# Supplementary Note: Sequential Changes to a Minibinder Against a Bacterial Glycerophosphodiester Phosphodiesterase

The target is glycerophosphodiester phosphodiesterase from Bacteria.

Target sequence: MLLIEHRVNTLEHLQRVPPERGIEVDVRDYDGDLRLVHDPFQGGERLEDLLAAYHHALLIFNVKCDGLEGRIMELAAKYNIRDYFFLDLANPTLVNLARRGVRQVAVRYSEFEPLEFALAFAGQAEWVWVDCFTHLPLTPEIYRCLAEHFKICLVSPELQKHPRDWIQSFRRQLCEMPVDAVCTDYCEEWLK

Starting binder sequence: SEEEYKEELKKLEEEYRPKAIEIFEKIAEAMGKDDEKFFKELEAQKNLRYNFLAKLSEVKEKYQ

In silico complex, binder last:
Amino acid sequence: MLLIEHRVNTLEHLQRVPPERGIEVDVRDYDGDLRLVHDPFQGGERLEDLLAAYHHALLIFNVKCDGLEGRIMELAAKYNIRDYFFLDLANPTLVNLARRGVRQVAVRYSEFEPLEFALAFAGQAEWVWVDCFTHLPLTPEIYRCLAEHFKICLVSPELQKHPRDWIQSFRRQLCEMPVDAVCTDYCEEWLK
Amino acid sequence: SEEEYKEELKKLEEEYRPKAIEIFEKIAEAMGKDDEKFFKELEAQKNLRYNFLAKLSEVKEKYQ
């Protein structure tokens, strides 16, 4: 299981991430440039500067503004970064990228985004992003369906503001359902 | 209490999940047949999720 550090939006943070881990970054357009920033109308460090220093296992782009994906893919290619995907795409953007054969995208699954919608992207999207709004929405049956078609990235419960101790409850529930990655603020809580 | 938090989460899920399923049925009906309706219903699903997240945030603040 790959551990992904959440919100690695600075070069200083990137340098502290072990290279065997993945990172998740927030990307916006600010003054005509791609910036690493979660909140709107703020400046941040340049995405390109982070990519030039990047040497990690997986890169997840949380794209906060529509239409940046082509520019991000060009930058990723420039720095020979091949293991990445986009998450939280607007649904029209997701469908458009999938129709163009871009596989580096995640479909969503949760208590509210049904299994059949995710399965409509089987063979098109490489990843499923499993969000946990009220509980862990994976059963063994749902897990097997998703794992047949997708790599699974789980959202750790604290990212939805659930108590930190839910991480150990999730780990117990996932015993027979090994996911491919987990995105978390607390990588150490996911380790033994 | 954590028990009260989980019960409030269950109530929100019970309220919003049937609405999400109804929209998904419209999405599935339009998929591959009517792109305009398909994207319209996808936007409706996104709006429902946004409303749910606003209510969820209220619950999280109450039990923080």

Every structure here is computed, and every effect on binding is a prediction drawn from such models, not a measurement.

## Trial 1: Y to A at position 5

The change of Y to A at position 5, in the binder's first helix, is predicted to diminish binding. In the starting design, Y5 hydrogen-bonds to the target's H162 and lies against H162 and W166. A5 makes no lasting contact, and the neighbouring binder residues E2 and K6 lose their contacts with W166. The small alanine probably cannot replace the ring and hydroxyl. The starting design remains the current lead.

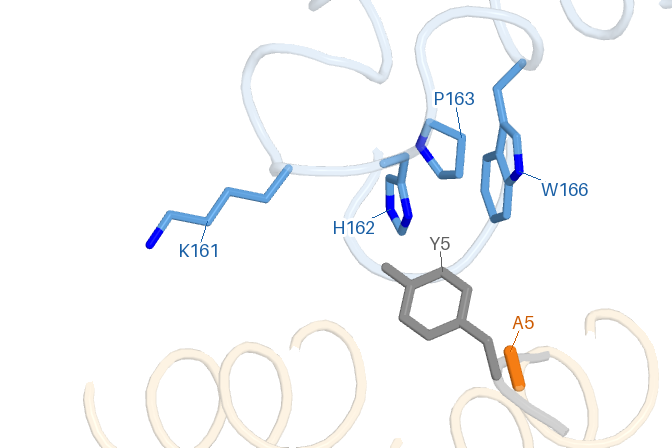
Y to A at position 5, with target residues K161, H162, P163 and W166. The close-ups each come from a single predicted structure, whose polar contacts are dashed; the discussion ignores those that don't recur across predictions.

## Trial 2: L to Q at position 9 and L to R at position 42

Changing L to Q at position 9 and L to R at position 42 sharply decreases predicted affinity. In the lead, L9 on the first helix touches the target's T134, while L42 on the second helix rests on N91 and F117. The model does not place the variant reliably, so its new contacts cannot be read. Putting polar and charged groups where two leucines sat may be the cause, but the two changes are not separated. The lead is unchanged.

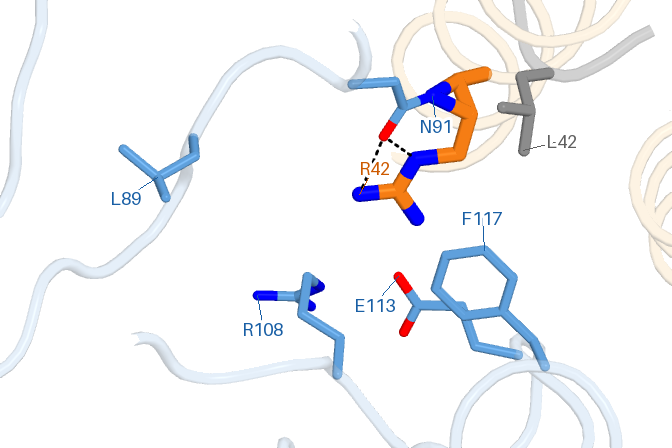
L to R at position 42, with target residues L89, N91, R108, E113 and F117.

## Trial 3: M to D at position 31 and F to Y at position 39

With M to D at position 31, in the loop between the helices, and F to Y at position 39, in the second helix, the variant comes out behind in the prediction. M31 had covered the target's F117 and A120; D31 instead forms a salt bridge with R99, while the binder's D35 loses its own. Y39 keeps P92 and V95 and adds hydrogen bonds to N96 and R99. The likely cost is nonpolar contact given up for a charge pairing the lead already had. Neither change is kept.

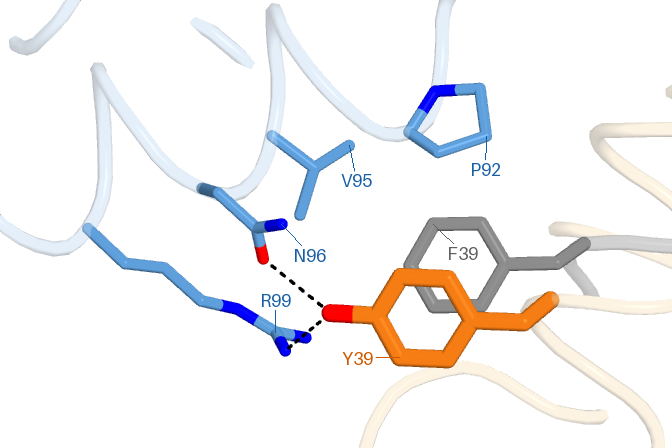
F to Y at position 39, with target residues P92, V95, N96 and R99.

## Trial 4: R to Y at position 49

Changing R to Y at position 49, on the second helix, is predicted to boost binding. R49 has a salt bridge with the target's E113 but also sits near R108, a like charge. Y49 gives up the salt bridge and lies against F133, and the binder's L42 gains contact with A90. Aromatic contact without the repulsion plausibly outweighs the lost pairing. Y49 is carried forward in the new current lead.

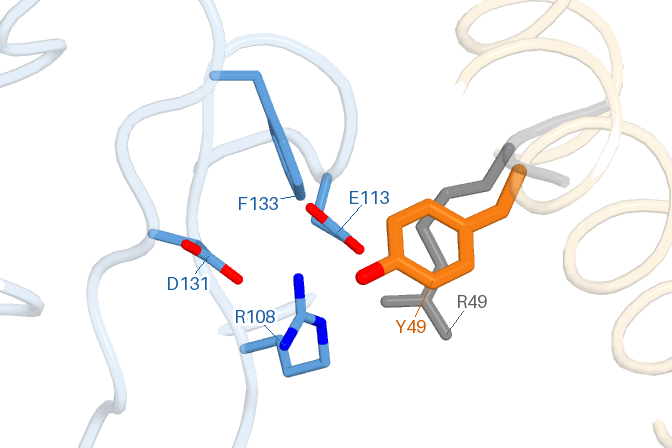
R to Y at position 49, with target residues R108, E113, D131 and F133.

## Trial 5: Y to E at position 5 and D to K at position 35

Y to E at position 5 together with D to K at position 35 leaves the variant far behind the current lead in the prediction. E5 loses the contacts with the target's H162 and W166. K35, near the start of the second helix, loses the salt bridge that D35 makes with R99. Lysine and arginine share a positive charge, so that pairing cannot form, though the trial does not show how much each change costs. The lead keeps Y5 and D35.

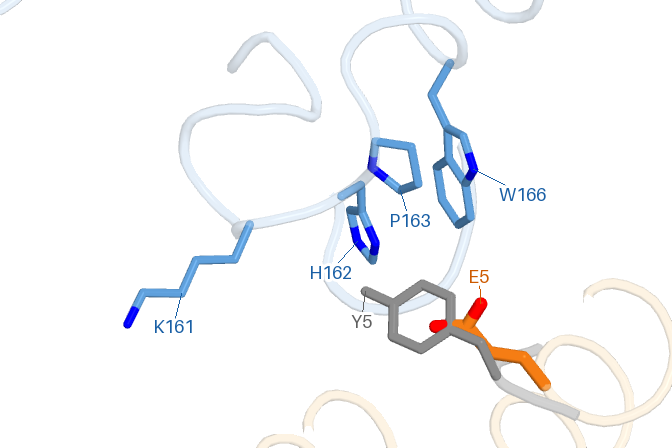
Y to E at position 5, with target residues K161, H162, P163 and W166.

## Trial 6: E to K at position 13 and F to Y at position 39

Combining E to K at position 13, in the first helix, with F to Y at position 39 is predicted to diminish binding by a wide margin. E13 touches the target's E111 and hydrogen-bonds to T134; K13 touches E111 and H135 without that bond. Y39 keeps P92 but not V95, and the binder's M31 loses A120 and F121. The reduced nonpolar contact may matter, but the two changes cannot be told apart here. The lead stands.

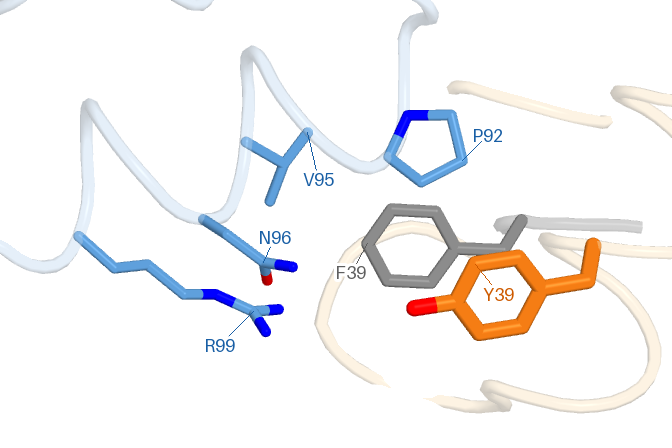
F to Y at position 39, with target residues P92, V95, N96 and R99.

## Trial 7: F to L at position 38 and Y to N at position 49

For F to L at position 38 and Y to N at position 49, both on the second helix, predicted affinity decreases. F38 lies on the target's V95, whereas L38 only grazes V95 and R99. N49 loses the contact that Y49 makes with F133. Both replacements are smaller and lack an aromatic ring, which fits the loss, even though the binder's Q45 gains a hydrogen bond to N91. Neither is adopted.

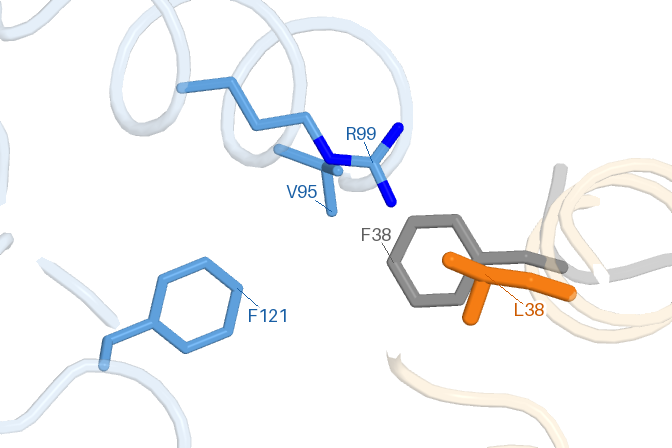
F to L at position 38, with target residues V95, R99 and F121.

## Trial 8: E to Y at position 13 and L to A at position 56

E to Y at position 13 and L to A at position 56 put the variant far behind in the prediction. In the lead, E13 touches the target's E111 and hydrogen-bonds to T134, while L56, late in the second helix, covers F133. The variant's placement is too uncertain to show what replaces these contacts. Alanine offers less nonpolar surface than leucine, a possible part of the cause. The current lead holds.

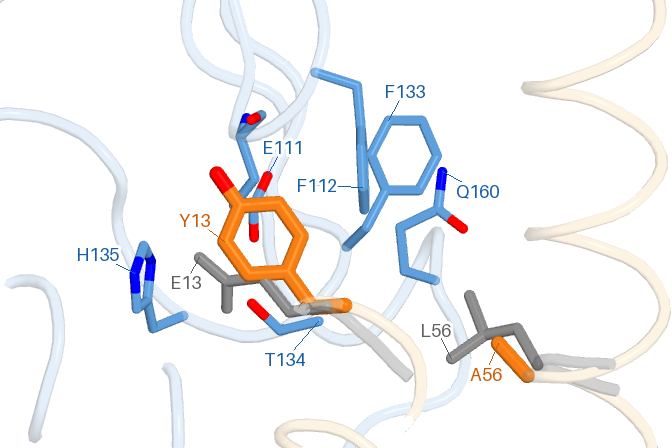
E to Y at position 13 and L to A at position 56, laid onto the earlier design's pose, with target residues E111, F112, F133, T134, H135 and Q160.

## Trial 9: K to W at position 6 and L to Y at position 56

Pairing K to W at position 6, on the first helix, with L to Y at position 56 lowers predicted affinity by a large margin. The contacts at these positions do not explain it: W6 still meets the target's W166, and Y56 still meets F133 while adding hydrogen bonds to the backbone of F133 and to H162. Nearby, however, the binder's E2 and Y5 lose their contacts with W166. Two bulkier side chains may disturb this end of the interface. K6 and L56 stay.

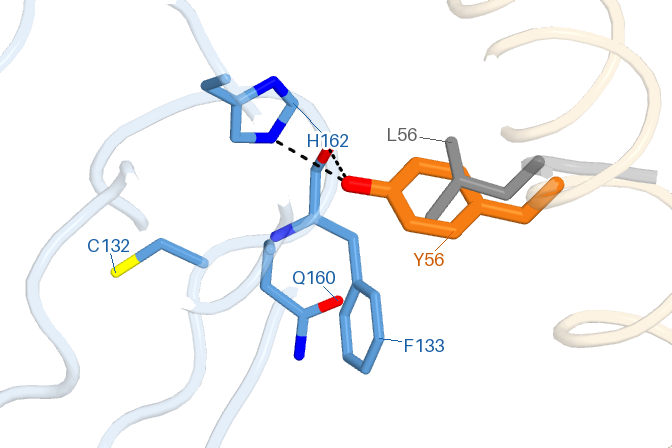
L to Y at position 56, with target residues C132, F133, Q160 and H162.

## Trial 10: L to Y at position 53

The single change of L to Y at position 53, in the second helix, comes out behind in the prediction. Both L53 and Y53 rest on the target's F133, so the direct contact offers no explanation. Elsewhere the binder's I27 loses F117 and M31 loses A120 and F121, while E13 gains a hydrogen bond to H135. The larger tyrosine possibly shifts the helices slightly at the expense of those nonpolar contacts. L53 is retained.

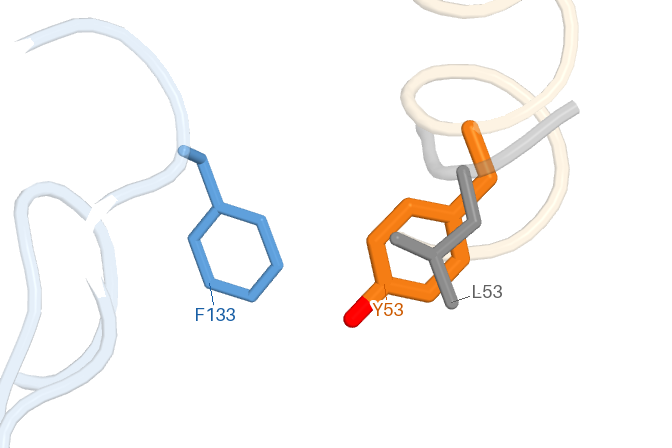
L to Y at position 53, with target residue F133.

## Trial 11: F to Y at position 24 and K to D at position 46

With F to Y at position 24, on the first helix, and K to D at position 46, on the second, predicted affinity increases. Y24 keeps the target's E113, P114 and F117 but loses F112. K46 had no steady contact; D46 touches A90 and N91 and hydrogen-bonds to N91, including its backbone. The new polar contacts are a plausible source of the gain, though the changes are not tested apart. Y24 and D46 join Y49 in the new current lead.

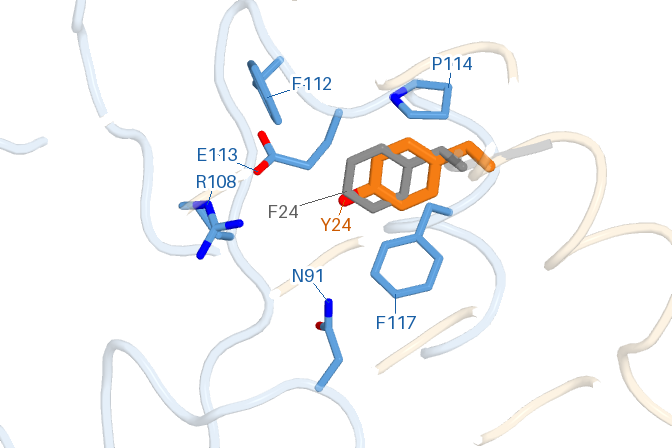
F to Y at position 24, with target residues N91, R108, F112, E113, P114 and F117.

## Trial 12: E to K at position 13

On its own, E to K at position 13 is predicted to diminish binding. K13 gains a salt bridge with the target's E111 and still touches T134, but the hydrogen bond that E13 makes to T134 is gone, and the binder's Y5 loses W166. Opposite charges should favor lysine beside E111, so the contacts give only a partial account: the lost hydrogen bond may count for more. E13 stays in the lead.

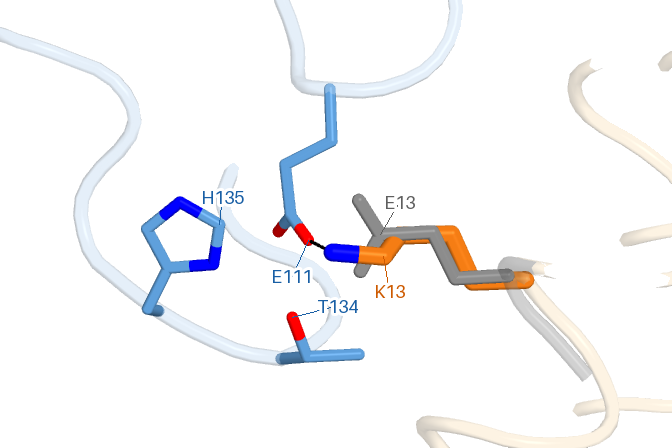
E to K at position 13, with target residues E111, T134 and H135.

## Trial 13: A to L at position 28 and K to H at position 60

A to L at position 28, near the end of the first helix, and K to H at position 60, near the end of the second, bring the variant out ahead in the prediction. A28 had no steady contact, while L28 reaches the target's E116 and F117. H60 keeps K161 and the hydrogen bond to the backbone of Q160 but drops other contacts with Q160. Added nonpolar surface at position 28 is the likelier benefit, though this pair is not separated. L28 and H60 enter the new current lead.

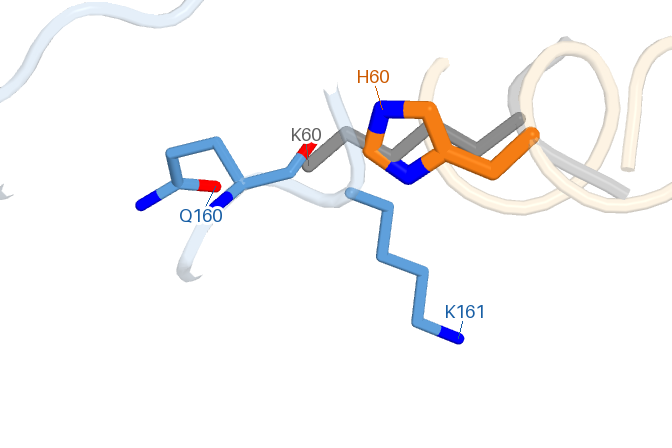
K to H at position 60, with target residues Q160 and K161.

## Trial 14: R to Q at position 17 and F to P at position 39

R to Q at position 17, in the first helix, combined with F to P at position 39, decreases predicted affinity. Q17 keeps the hydrogen bond to the backbone of the target's E111 and the contact with F112. P39, by contrast, loses everything F39 touches: P92, V95, N96 and R99. Proline also fits poorly within a helix, so position 39 is the more probable source of the loss. The lead is unchanged.

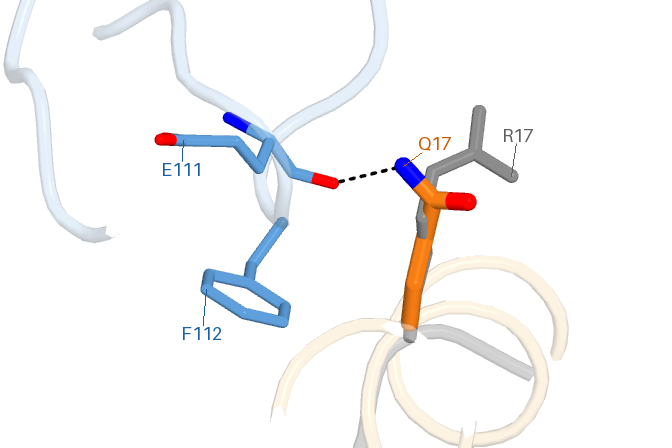
R to Q at position 17, with target residues E111 and F112.

## Trial 15: A to S at position 20 and L to I at position 56

Introducing A to S at position 20, on the first helix, and L to I at position 56 places the variant far behind in the prediction. S20 brushes the target's F112 much as A20 does, but I56 no longer holds F133. The binder's E2 also loses W166, and Y5 its hydrogen bond to H162. Isoleucine is as nonpolar as leucine but differently shaped, which may explain the lost contact. A20 and L56 remain.

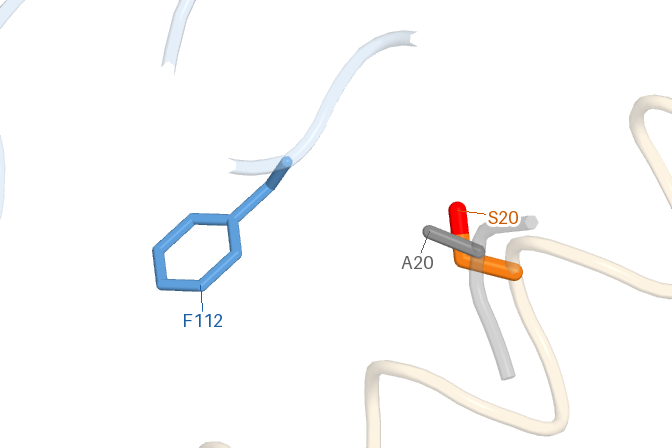
A to S at position 20, with target residue F112.

## Trial 16: R to Q at position 17 and Y to F at position 50

The pair R to Q at position 17 and Y to F at position 50, on the second helix, is predicted to diminish binding. Q17 still touches the target's F112 but loses the hydrogen bond to the backbone of E111. Neither Y50 nor F50 has a steady target contact. E2 and Y5 of the binder again lose hydrogen bonds to W166 and H162. Glutamine's shorter, uncharged side chain may hold E111 less well. Both changes are dropped.

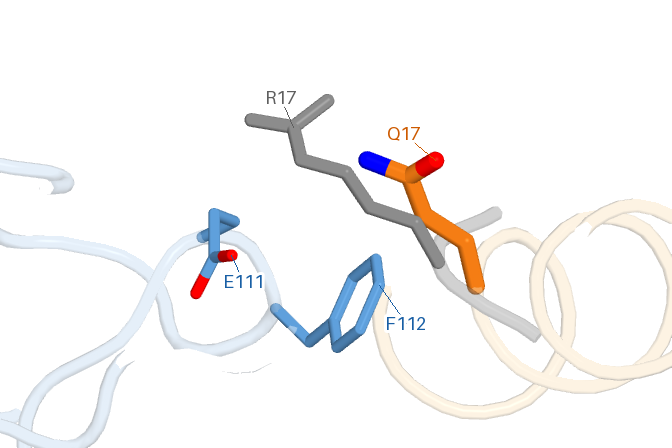
R to Q at position 17, with target residues E111 and F112.

## Trial 17: I to Y at position 27 and Y to R at position 50

I to Y at position 27, in the first helix, with Y to R at position 50 causes a large drop in predicted affinity. Y27 keeps the target's F117 and adds N91, and position 50 touches nothing before or after. The losses lie nearby: the binder's M31 gives up F117 and A120, and E13 gives up F112. The bulkier tyrosine may crowd out M31, but the contacts do not settle the matter. The lead keeps I27 and Y50.

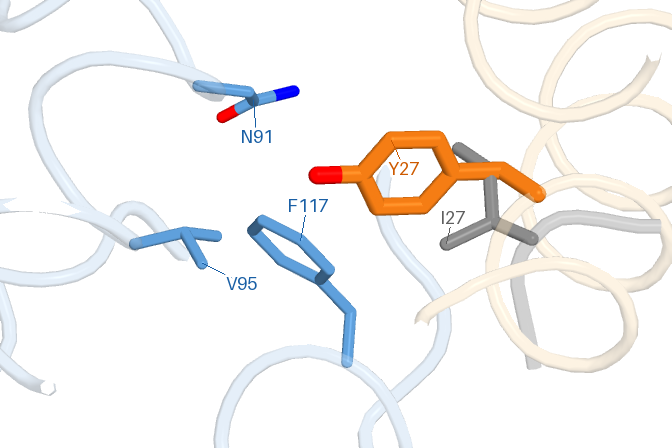
I to Y at position 27, with target residues N91, V95 and F117.

## Final design

The best design overall is the lead set in trial 13, carrying Y24, L28, D46, Y49 and H60. Its predicted affinity is far above that of the starting design.

Final binder sequence: SEEEYKEELKKLEEEYRPKAIEIYEKILEAMGKDDEKFFKELEAQDNLYYNFLAKLSEVHEKYQ

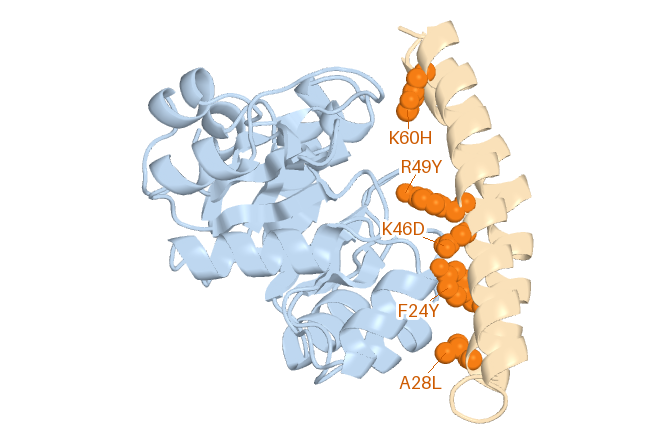
The whole final complex, with the target in pale blue, the binder in pale orange and the side chains that differ from the start as orange spheres.

## What this target wants from a binder

The predictions favor a mostly nonpolar and aromatic two-helix face, with polar groups at particular points. Around the target's F133, they favor leucine at binder positions 53 and 56 and tyrosine at 49. Tyrosine at 53 falls behind on its own; alanine, tyrosine and isoleucine at 56 all do badly, though always alongside another change.

Around the target's F117, P92 and V95, the favored residues are I27, L28, M31, F38, F39 and L42. Polar or charged replacements at 31 and 42 fare poorly in pairs, as do tyrosine and proline at 39. Tyrosine is accepted at 24, so a hydroxyl is not excluded everywhere.

Polar positions need matching partners. Y5 suits H162 and W166, and its loss is costly even alone. E13 is preferred to lysine, despite the nearby E111. D35 pairs with R99, D46 with N91, and R17 with the backbone of E111, although the evidence for these three comes only from combined changes. Best avoided are a positive charge near R99 or R108, small side chains over F133, and extra bulk where a leucine or isoleucine already fits.